# Designing a nanobody against a Beggiatoa alba phosphatase

An exposed beta strand poses a double chemical problem: its polar backbone needs hydrogen-bond partners, while its nonpolar side chains favor shelter from water. Here that site belongs to a serine/threonine protein phosphatase from Beggiatoa alba, and the binder is a 120-residue nanobody. All structures and outcomes below are computed predictions rather than laboratory measurements.

Target sequence: MYYAIATDSSNIENQDRACVIQRNAETLIIGLADGAGGCSGGAQAAQFVIDAVQQITNEHPSIFLQRLDQQIAQDKTAGETTAIVLQIHKNQLIGASVGDSATWLINGNEVYDLTQQQQRKPLLGSGNATLTAFNHQLTTGFLLIASDGLVKYLSVDTIVKQPIPL

Starting nanobody: QVQLVESGGGLVQAGGSLRLSCAASGSPVTLYAMGWYRQAPGKQREVVATSSIGGITKYADSVKGRFTISRDNDKNTVDLQMNNLKPEDTADYYCRAKTTSRLGIEFFYWGQGTQVTVSS

Computed backbone of the complex, before any changes:
């Protein structure tokens, strides 16, 4: 089982942030945040997510992100961001998201959008974000985590590929 | 990708010394920012010492002057020499490797940890 992360590099300020944390042999944590466009604060909100993910505990990603929404909303210099946070323990994925970034499971010619039910707005940092939780048992295939739905136009050179621990 | 294994933990009396070693495999330590972290029961994991790719070392205030981080590129190890140990240094100690891809994606790799207990 492999994963890849793709971000939208077309933004002038590059408001995308991502991290991958190999917590131990059995646990992988992935964070992706795409800061909302506008005057200021989107990249700061995205970085806030990535910094906070490094301290995530055993709580569900939806609870983590709901708490983080309130924390970012209190920071006057931060804006808003999309967010995806995944925790993969062995082959069990739990996750949560808000916005228009995607988590897809690709198995041959089949694509399953694990984020299909996510809410596009309000975004993280609004104080009112509606996080959509999801889970999935991973078996085979390829997990793609991407901002702005760029999967349809993605070149190989923009993908970072790593094996998923089983 | 890099795999990290810590060793050298154990029980030591206050005022004593221990040397922790982080053995890396699968990749040279020279490609990573390296660090030692610790976690006491019921607390969050905190930084103890870091060594940047360029060799700049930084220490938590609580360990400055007592702990020394060092690299051995030939052995592919990163060590933490801990002197004048105190009961408050009791924790699980973890090695971490960090690298950043060309796309700015940060990758963090953790060892499984080694236990240090400092008795009074």
């Amino acid at each position: 089982m492999y994963y890849a992360i793709a971000t939208d590099s077309s933004n002038i300020e590059n408001q995308d942030r991502a991290c991958v944390i190999q917590r131990n042999a059995e646990t992988l944590i992935i964070g992706l945040a795409d800061g909302a466009g506008g005057c200021s604060g989107g990249a700061q909100a995205a970085q806030f997510v990535i910094d906070a993910v490094q301290q995530i505990t055993n709580e569900h990603p939806s609870i983590f992100l709901q708490r983080l929404d309130q924390q970012i909303a209190q920071d006057k210099t931060a804006g808003e961001t999309t967010a995806i946070v995944l925790q993969i323990h062995k082959n069990q994925l739990i996750g949560a998201s808000v916005g228009d970034s995607a988590t897809w499971l690709i198995n041959g010619n089949e694509v399953y959008d694990l984020t299909q039910q996510q809410q596009r707005k309000p975004l993280l940092g609004s104080g009112n974000a509606t996080l959509t939780a999801f889970n999935h048992q991973l078996t085979t295939g390829f997990l793609l985590i991407a901002s702005d739905g760029l999967v349809k136009y993605l070149s190989v050179d923009t993908i970072v590929k790593q094996p998923i621990p089983l | 990708q890099v795999q990290l294994v810590e060793s050298g933990g154990g029980l030591v009396q206050a005022g004593g010394s221990l040397r922790l070693s982080c053995a890396a495999s699968g990749s040279p330590v020279t490609l990573y920012a390296m660090g030692w972290y610790r976690q006491a029961p019921g607390k969050q994991r905190e930084v103890v010492a870091t060594s940047s790719i360029g060799g700049i070392t930084k220490y938590a205030d609580s360990v400055k002057g007592r702990f020394t981080i060092s690299r051995d590129n030939d052995k592919n190890t990163v060590d933490l020499q801990m002197n004048n140990l105190k009961p408050e240094d009791t924790a699980d100690y973890y090695c971490r490797a960090k690298t950043t891809s060309r796309l700015g994606i940060e990758f963090f790799y953790w060892g499984q940890g080694t236990q240090v207990t400092v008795s009074s």

Numbering is sequential along each chain, not an antibody scheme. Initially, the binder's CDR3 loop lies along a target strand. Binder Glu106 forms backbone hydrogen bonds with target Ala18 and Val20, Phe108 with Val20 and Gln22, and framework Trp110 with Gln22. The binder's Ile105, Phe107, Phe108 and Tyr109 add side-chain packing.

Every substitution is in the binder, and each trial modifies the baseline, the best design so far.

## Trial 1: Phe107 to Tyr

What does adding a hydroxyl to this CDR3 ring do?

Result: Predicted affinity rises, and Tyr107 enters the baseline. Phenylalanine contacts target Val20 and Val160, whereas tyrosine keeps only Val20, so the contacts do not explain the gain. The hydroxyl may suit a partly exposed position.

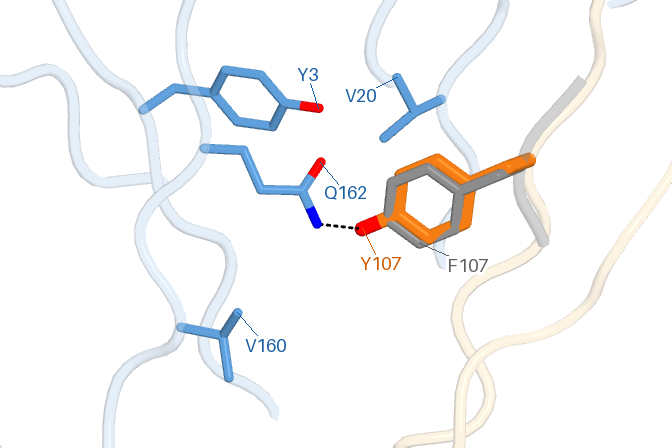
Phe107 to Tyr near target Val20 and Val160, with the old side chain gray, the new one orange and target residues blue. The close-ups each come from a single predicted structure, whose polar contacts are dashed; a bond that most other predictions lack is treated as absent in the text.

## Trial 2: Tyr107 to Asn

How does a small amide compare with the ring?

Result: Predicted affinity falls. Tyrosine rests against target Val20, while asparagine only grazes it, probably being too short and polar to cover a nonpolar side chain.

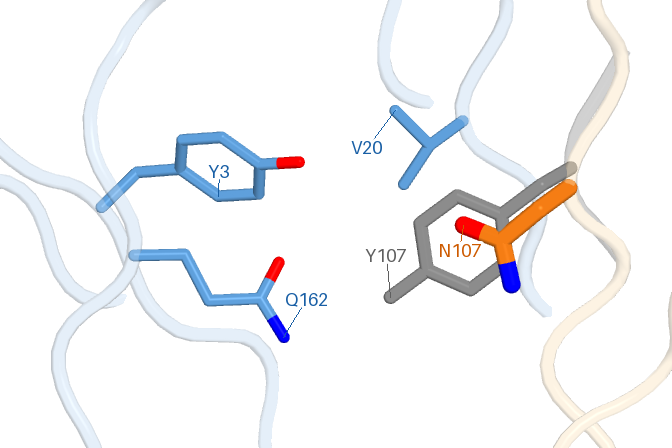
Tyr107 to Asn, with target Tyr3, Val20 and Gln162.

## Trial 3: Ile105 to Thr, Tyr107 to Phe, Phe108 to Leu, Tyr109 to Ser

What follows from changing four CDR3 side chains together?

Result: The modelled interface deteriorates sharply, leaving no reliable pose. The original residues cover target Ile5 and the strand from Ala18 to Gln22. Every replacement is smaller, so lost packing is plausible, though no single substitution can be blamed.

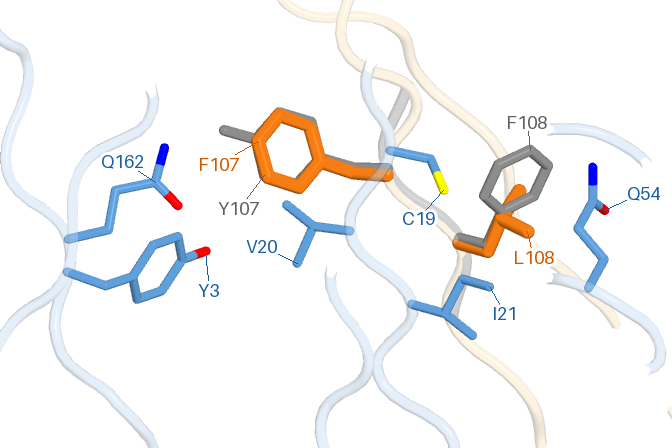
Phe108 to Leu and Tyr107 to Phe, overlaid on the earlier pose near target Cys19, Val20 and Ile21.

## Trial 4: Ile105 to Tyr

What happens when an aromatic ring replaces this branched residue?

Result: Predicted affinity is far lower. Isoleucine nestles against target Ile5 and Ala18, but with tyrosine the binder cannot be placed with confidence. This hydrophobic spot may be too confined for a long, polar-tipped ring.

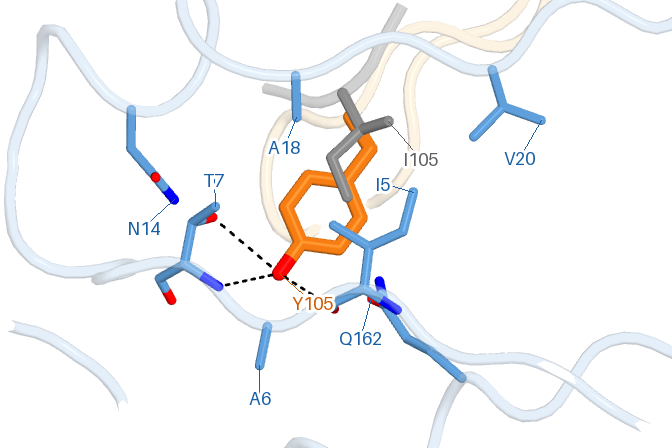
Ile105 to Tyr, with target Ile5, Thr7 and Ala18.

## Trial 5: Pro28 to Ser, Thr100 to Ile, Ser101 to Asp, Phe108 to Val

How do one CDR1 and three CDR3 substitutions combine?

Result: The set is predicted to be strongly deleterious, and the pose becomes uncertain. Of the original residues, only Phe108 steadily engages the target, at Cys19, Ile21 and Gln54. Valine may be too short there, although the other substitutions could alter loop shape.

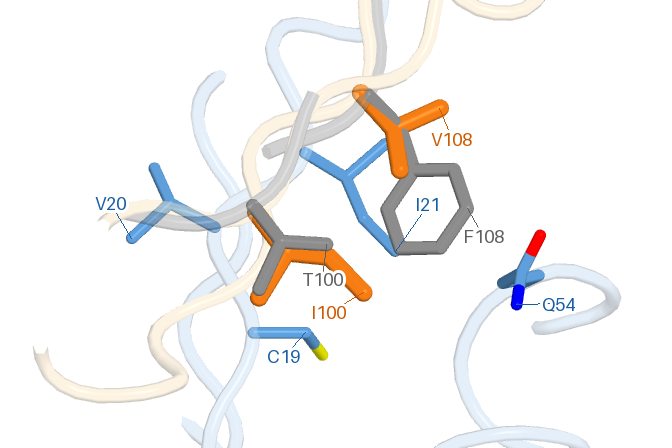
Phe108 to Val and Thr100 to Ile, overlaid on the earlier pose near target Cys19, Ile21 and Gln54.

## Trial 6: Arg96 to Thr, Leu103 to Ser, Tyr107 to His, Phe108 to Gln

What is the effect of these polar residues in CDR3?

Result: Predicted affinity decreases steeply, with no dependable binding geometry. Arg96 only brushes target Gln54, and Leu103 target Thr7 and Ser9. The likelier cost is polarity at 107 and 108, which face target Val20 and Ile21, but neither substitution is isolated.

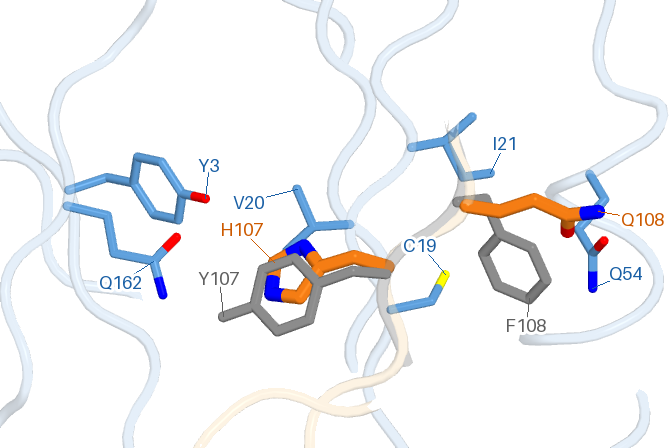
Phe108 to Gln and Tyr107 to His, overlaid on the earlier pose near target Val20, Ile21 and Gln54.

## Trial 7: Arg96 to Tyr, Leu103 to Phe, Gly104 to Gln, Tyr107 to Gly

What does redistributing bulk along CDR3 do?

Result: The modelled interface deteriorates greatly, and no clear pose emerges. Glycine at 107 removes the side chain covering target Val20. Glutamine at 104, where glycine skims target Ala18, may also restrict the loop's turn; these effects cannot be separated.

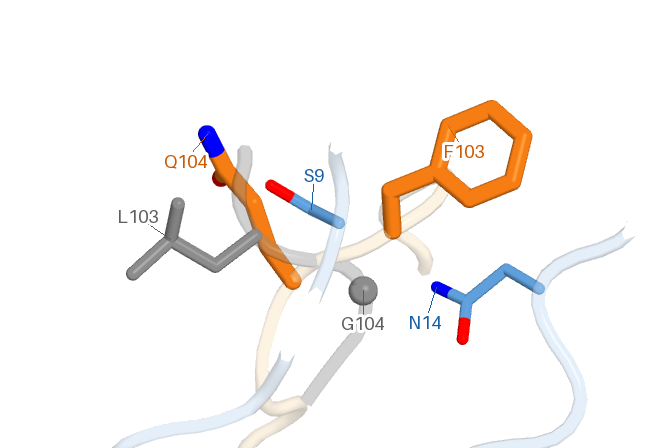
Leu103 to Phe and Gly104 to Gln, overlaid on the earlier pose near target Ser9 and Asn14.

## Trial 8: Tyr107 to Leu

How does an aliphatic side chain fare here?

Result: Predicted affinity is lower. Both residues contact target Val20, so the contacts alone give no reason. Tyrosine's flat ring or hydroxyl may offer something beyond hydrophobicity.

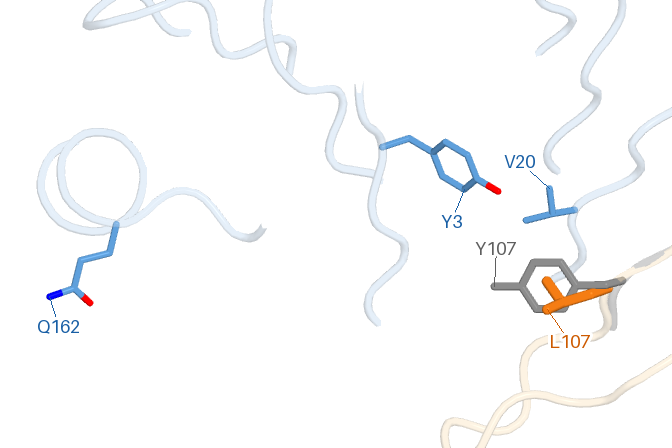
Tyr107 to Leu, with target Tyr3, Val20 and Gln162.

## Trial 9: Leu103 to Glu, Gly104 to Leu, Tyr107 to Ala

What comes of this mix of charge and size changes?

Result: Predicted affinity falls a long way, and the binder's position is unresolved. Alanine offers target Val20 little surface. The peripheral Leu103 and Gly104 gain charge and bulk respectively, which could also contribute.

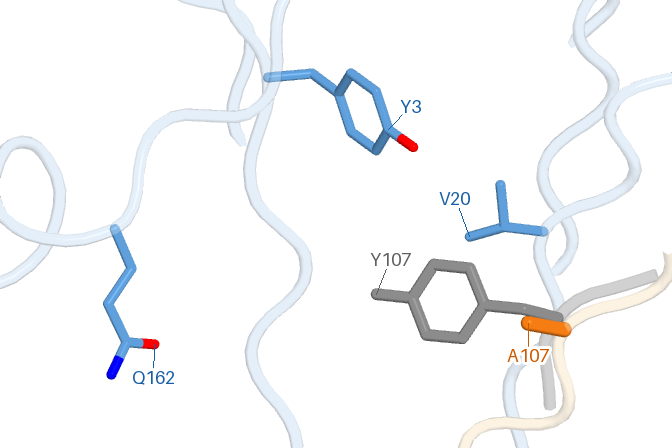
Tyr107 to Ala, with target Tyr3, Val20 and Gln162.

## Trial 10: Gly104 to Tyr, Ile105 to Tyr, Glu106 to Leu, Tyr107 to Val

How does the design respond to four consecutive substitutions?

Result: The combination is predicted to be highly deleterious, with no trustworthy pose. This stretch normally meets target Ile5, Ala18 and Val20. Tyr105 alone has a similar effect in trial 4, so little can be inferred about the rest.

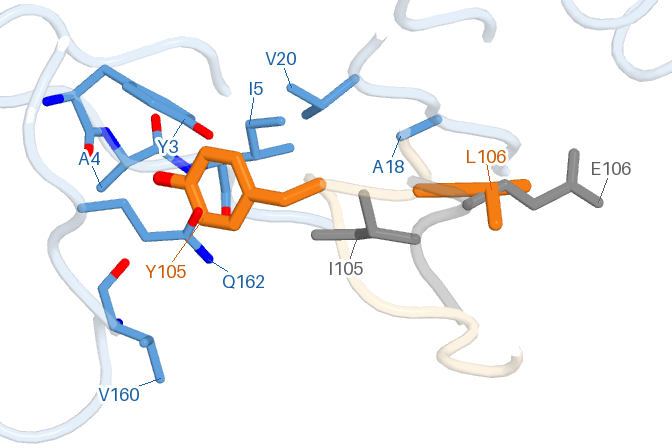
Ile105 to Tyr and Glu106 to Leu, overlaid on the earlier pose near target Ile5, Ala18 and Val20.

## Trial 11: Tyr109 to Ser

What changes when the hydroxyl stays but the ring goes?

Result: Predicted affinity decreases. Tyrosine lies against target Gln22, which serine scarcely reaches, suggesting that side-chain length matters here.

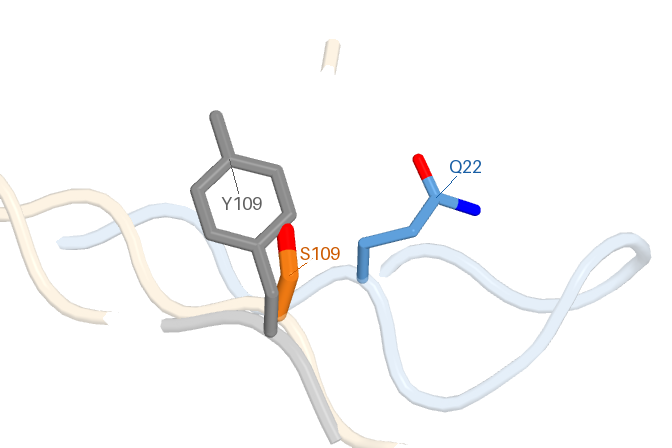
Tyr109 to Ser, with target Gln22.

## Trial 12: Leu31 to Gly, Glu106 to Val, Phe108 to Ile

What do a CDR1 glycine and two branched CDR3 residues do together?

Result: The modelled interface improves, and all three join the baseline. Positions 106 and 108 keep their backbone hydrogen bonds. Ile108 still contacts target Ile21 and Gln54 but gives up Cys19, which Val106 now covers. Beta-branched residues favor extended backbones and may stabilize the strand pairing. Position 31 has no lasting target contact before or after, and individual credit remains unknown.

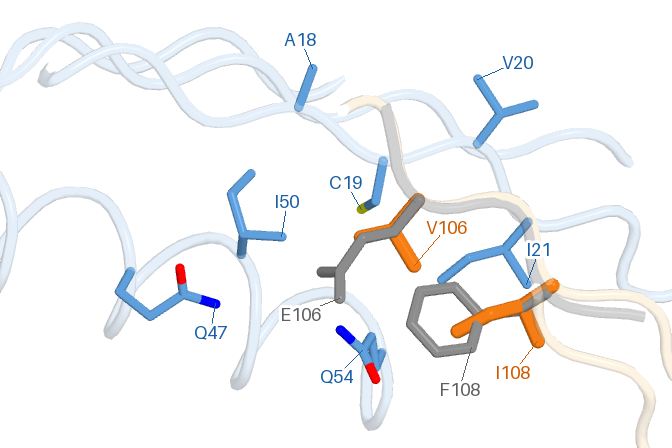
Phe108 to Ile and Glu106 to Val, with target Cys19, Ile21 and Gln54.

## Trial 13: Gly31 to His, Ile53 to Arg, Lys98 to Glu, Ser101 to Asp

What happens with new ionizable residues across all three CDRs?

Result: Predicted affinity increases, and the baseline takes all four. None of the new residues steadily touches the target, and Lys98's faint contact with target Gln54 disappears. Binder Tyr107 gains packing against target Ile164. The effect may be indirect, through loop shape or charge, but the contacts do not identify its source.

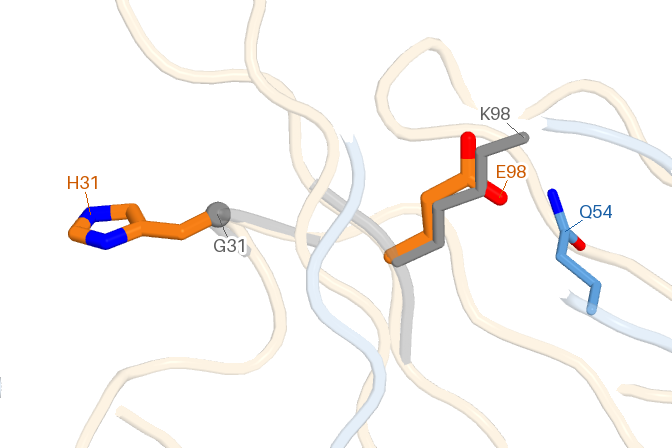
Lys98 to Glu and Gly31 to His, with target Gln54.

## Trial 14: Ile105 to Lys

What does a positive charge do at this CDR3 position?

Result: Predicted affinity is much lower, and the binder adopts a different pose. Where isoleucine meets target Ile5 and Ala18, lysine instead forms a salt bridge with target Glu110 and leans on target Tyr112. The original nonpolar spot probably disfavors charge, and the new salt bridge does not compensate.

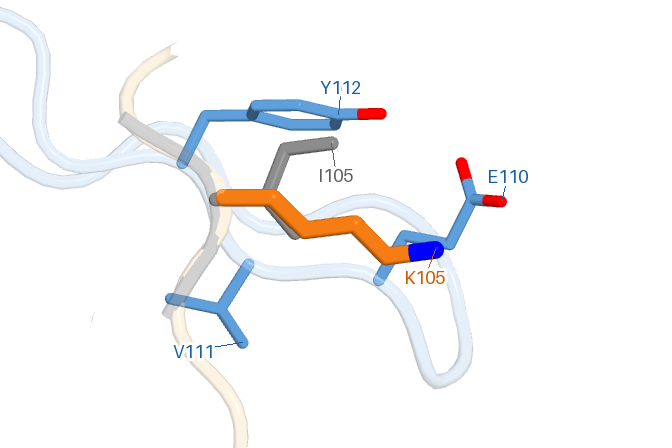
Ile105 to Lys, with the old binder overlaid on the new pose near target Glu110, Val111 and Tyr112.

## Trial 15: Tyr109 to Glu

How does an acidic side chain compare with tyrosine?

Result: The substitution is predicted to be deleterious. Glutamate preserves the contact with target Gln22, so reach seems adequate. The cost may come from partly shielding its charge from water.

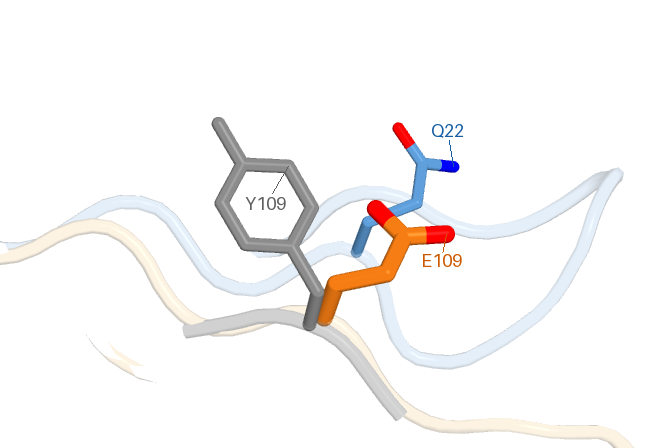
Tyr109 to Glu, with target Gln22.

## Trial 16: Pro28 to Ser, Val29 to Ile, Gly54 to Arg, Val106 to Pro

How does a CDR3 proline fare alongside CDR1 and CDR2 substitutions?

Result: The modelled interface deteriorates. Pro106 retains packing with target Cys19 and the hydrogen bond with Val20, but loses valine's bond to Ala18, as proline has no backbone NH. Binder Tyr107 gains contact with target Tyr3, and the other substituted positions stay off the interface. The missing bond is a plausible but unisolated cause.

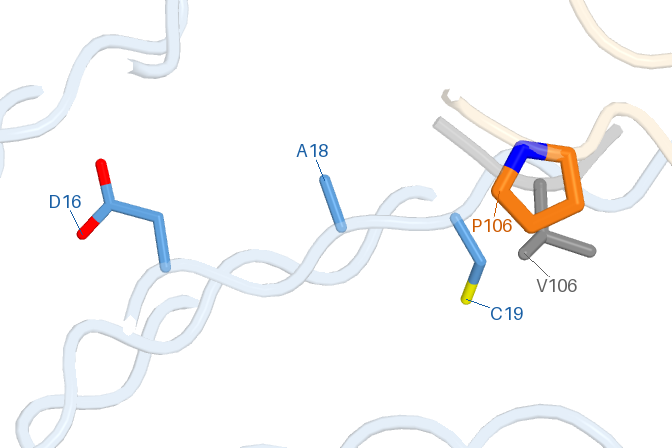
Val106 to Pro, with target Asp16, Ala18 and Cys19.

## Trial 17: Tyr107 to Met

What does a flexible, sulfur-containing chain do in the ring's place?

Result: Predicted affinity falls. Methionine keeps target Val20 but loses Ile164, while binder Ile105 picks up target Cys19. A rigid ring may span this surface better.

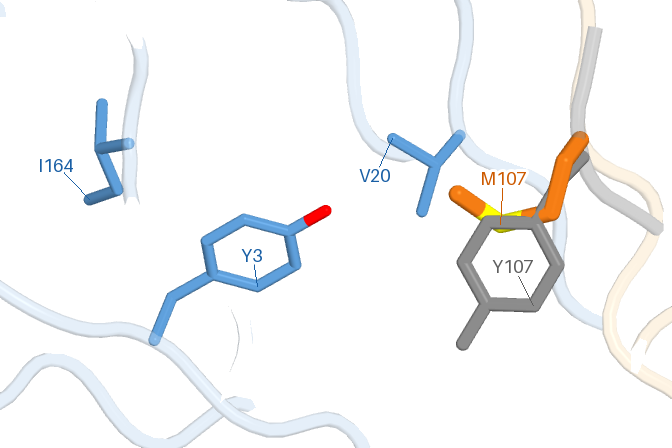
Tyr107 to Met, with target Tyr3, Val20 and Ile164.

## Trial 18: Tyr109 to Gln

How does an uncharged amide behave here?

Result: The substitution is predicted to be neutral, and the baseline keeps Tyr109. Glutamine maintains the contact with target Gln22. Together with serine and glutamate, this suggests that length and lack of charge matter more than aromaticity.

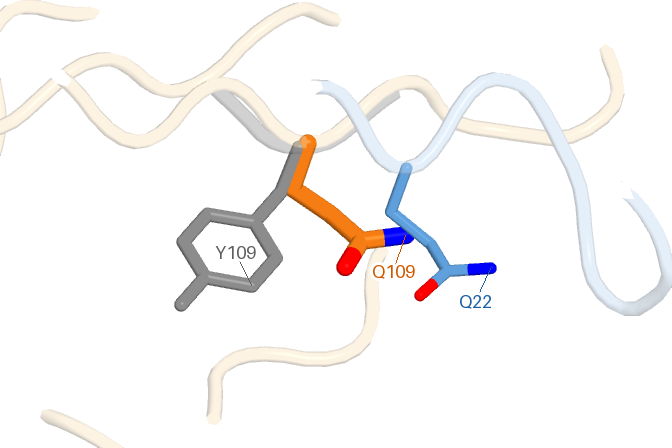
Tyr109 to Gln, with target Gln22.

## The final design

The best design comes from trial 13 and carries His31, Arg53, Glu98, Asp101, Val106, Tyr107 and Ile108. Its predicted affinity is far higher than the starting nanobody's, although the modelled interface is only moderately confident.

Final nanobody: QVQLVESGGGLVQAGGSLRLSCAASGSPVTHYAMGWYRQAPGKQREVVATSSRGGITKYADSVKGRFTISRDNDKNTVDLQMNNLKPEDTADYYCRAETTDRLGIVYIYWGQGTQVTVSS

Beyond the central strand pairing, binder Arg96 hydrogen-bonds to target Gln54, binder Gln1 to the backbone of target Pro165, and binder Trp110 rests against target Arg23.

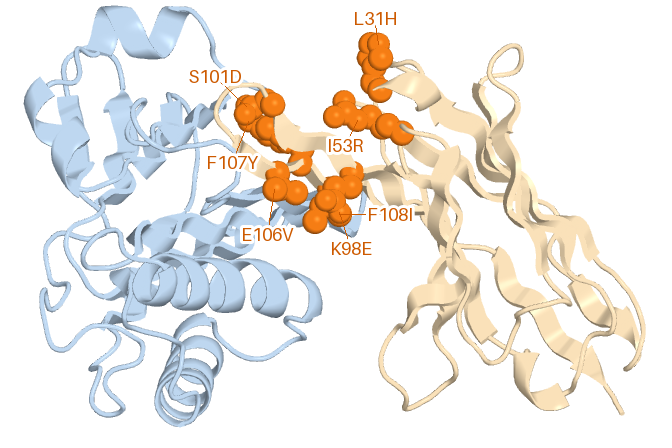
The final complex, with the target pale blue, the binder pale orange and side chains that differ from the start as orange spheres.

## What this target wants

The predictions favor an extended CDR3 whose backbone, at binder positions 106 and 108 and framework position 110, pairs with target Ala18, Val20 and Gln22. Along it, they favor isoleucine at 105 against target Ile5 and Ala18, and tyrosine at 107 over target Val20 and Ile164. Branched hydrophobic residues suit 106 and 108, beside target Cys19 and Ile21, though that evidence comes from a combined trial. Position 109 appears to need a long, uncharged side chain, such as tyrosine or glutamine, against target Gln22.

The predictions disfavor a bulky ring or positive charge at 105, small or aliphatic replacements at 107, and a short or acidic residue at 109. Less certainly, they argue against proline at 106 and against shrinking several core side chains at once.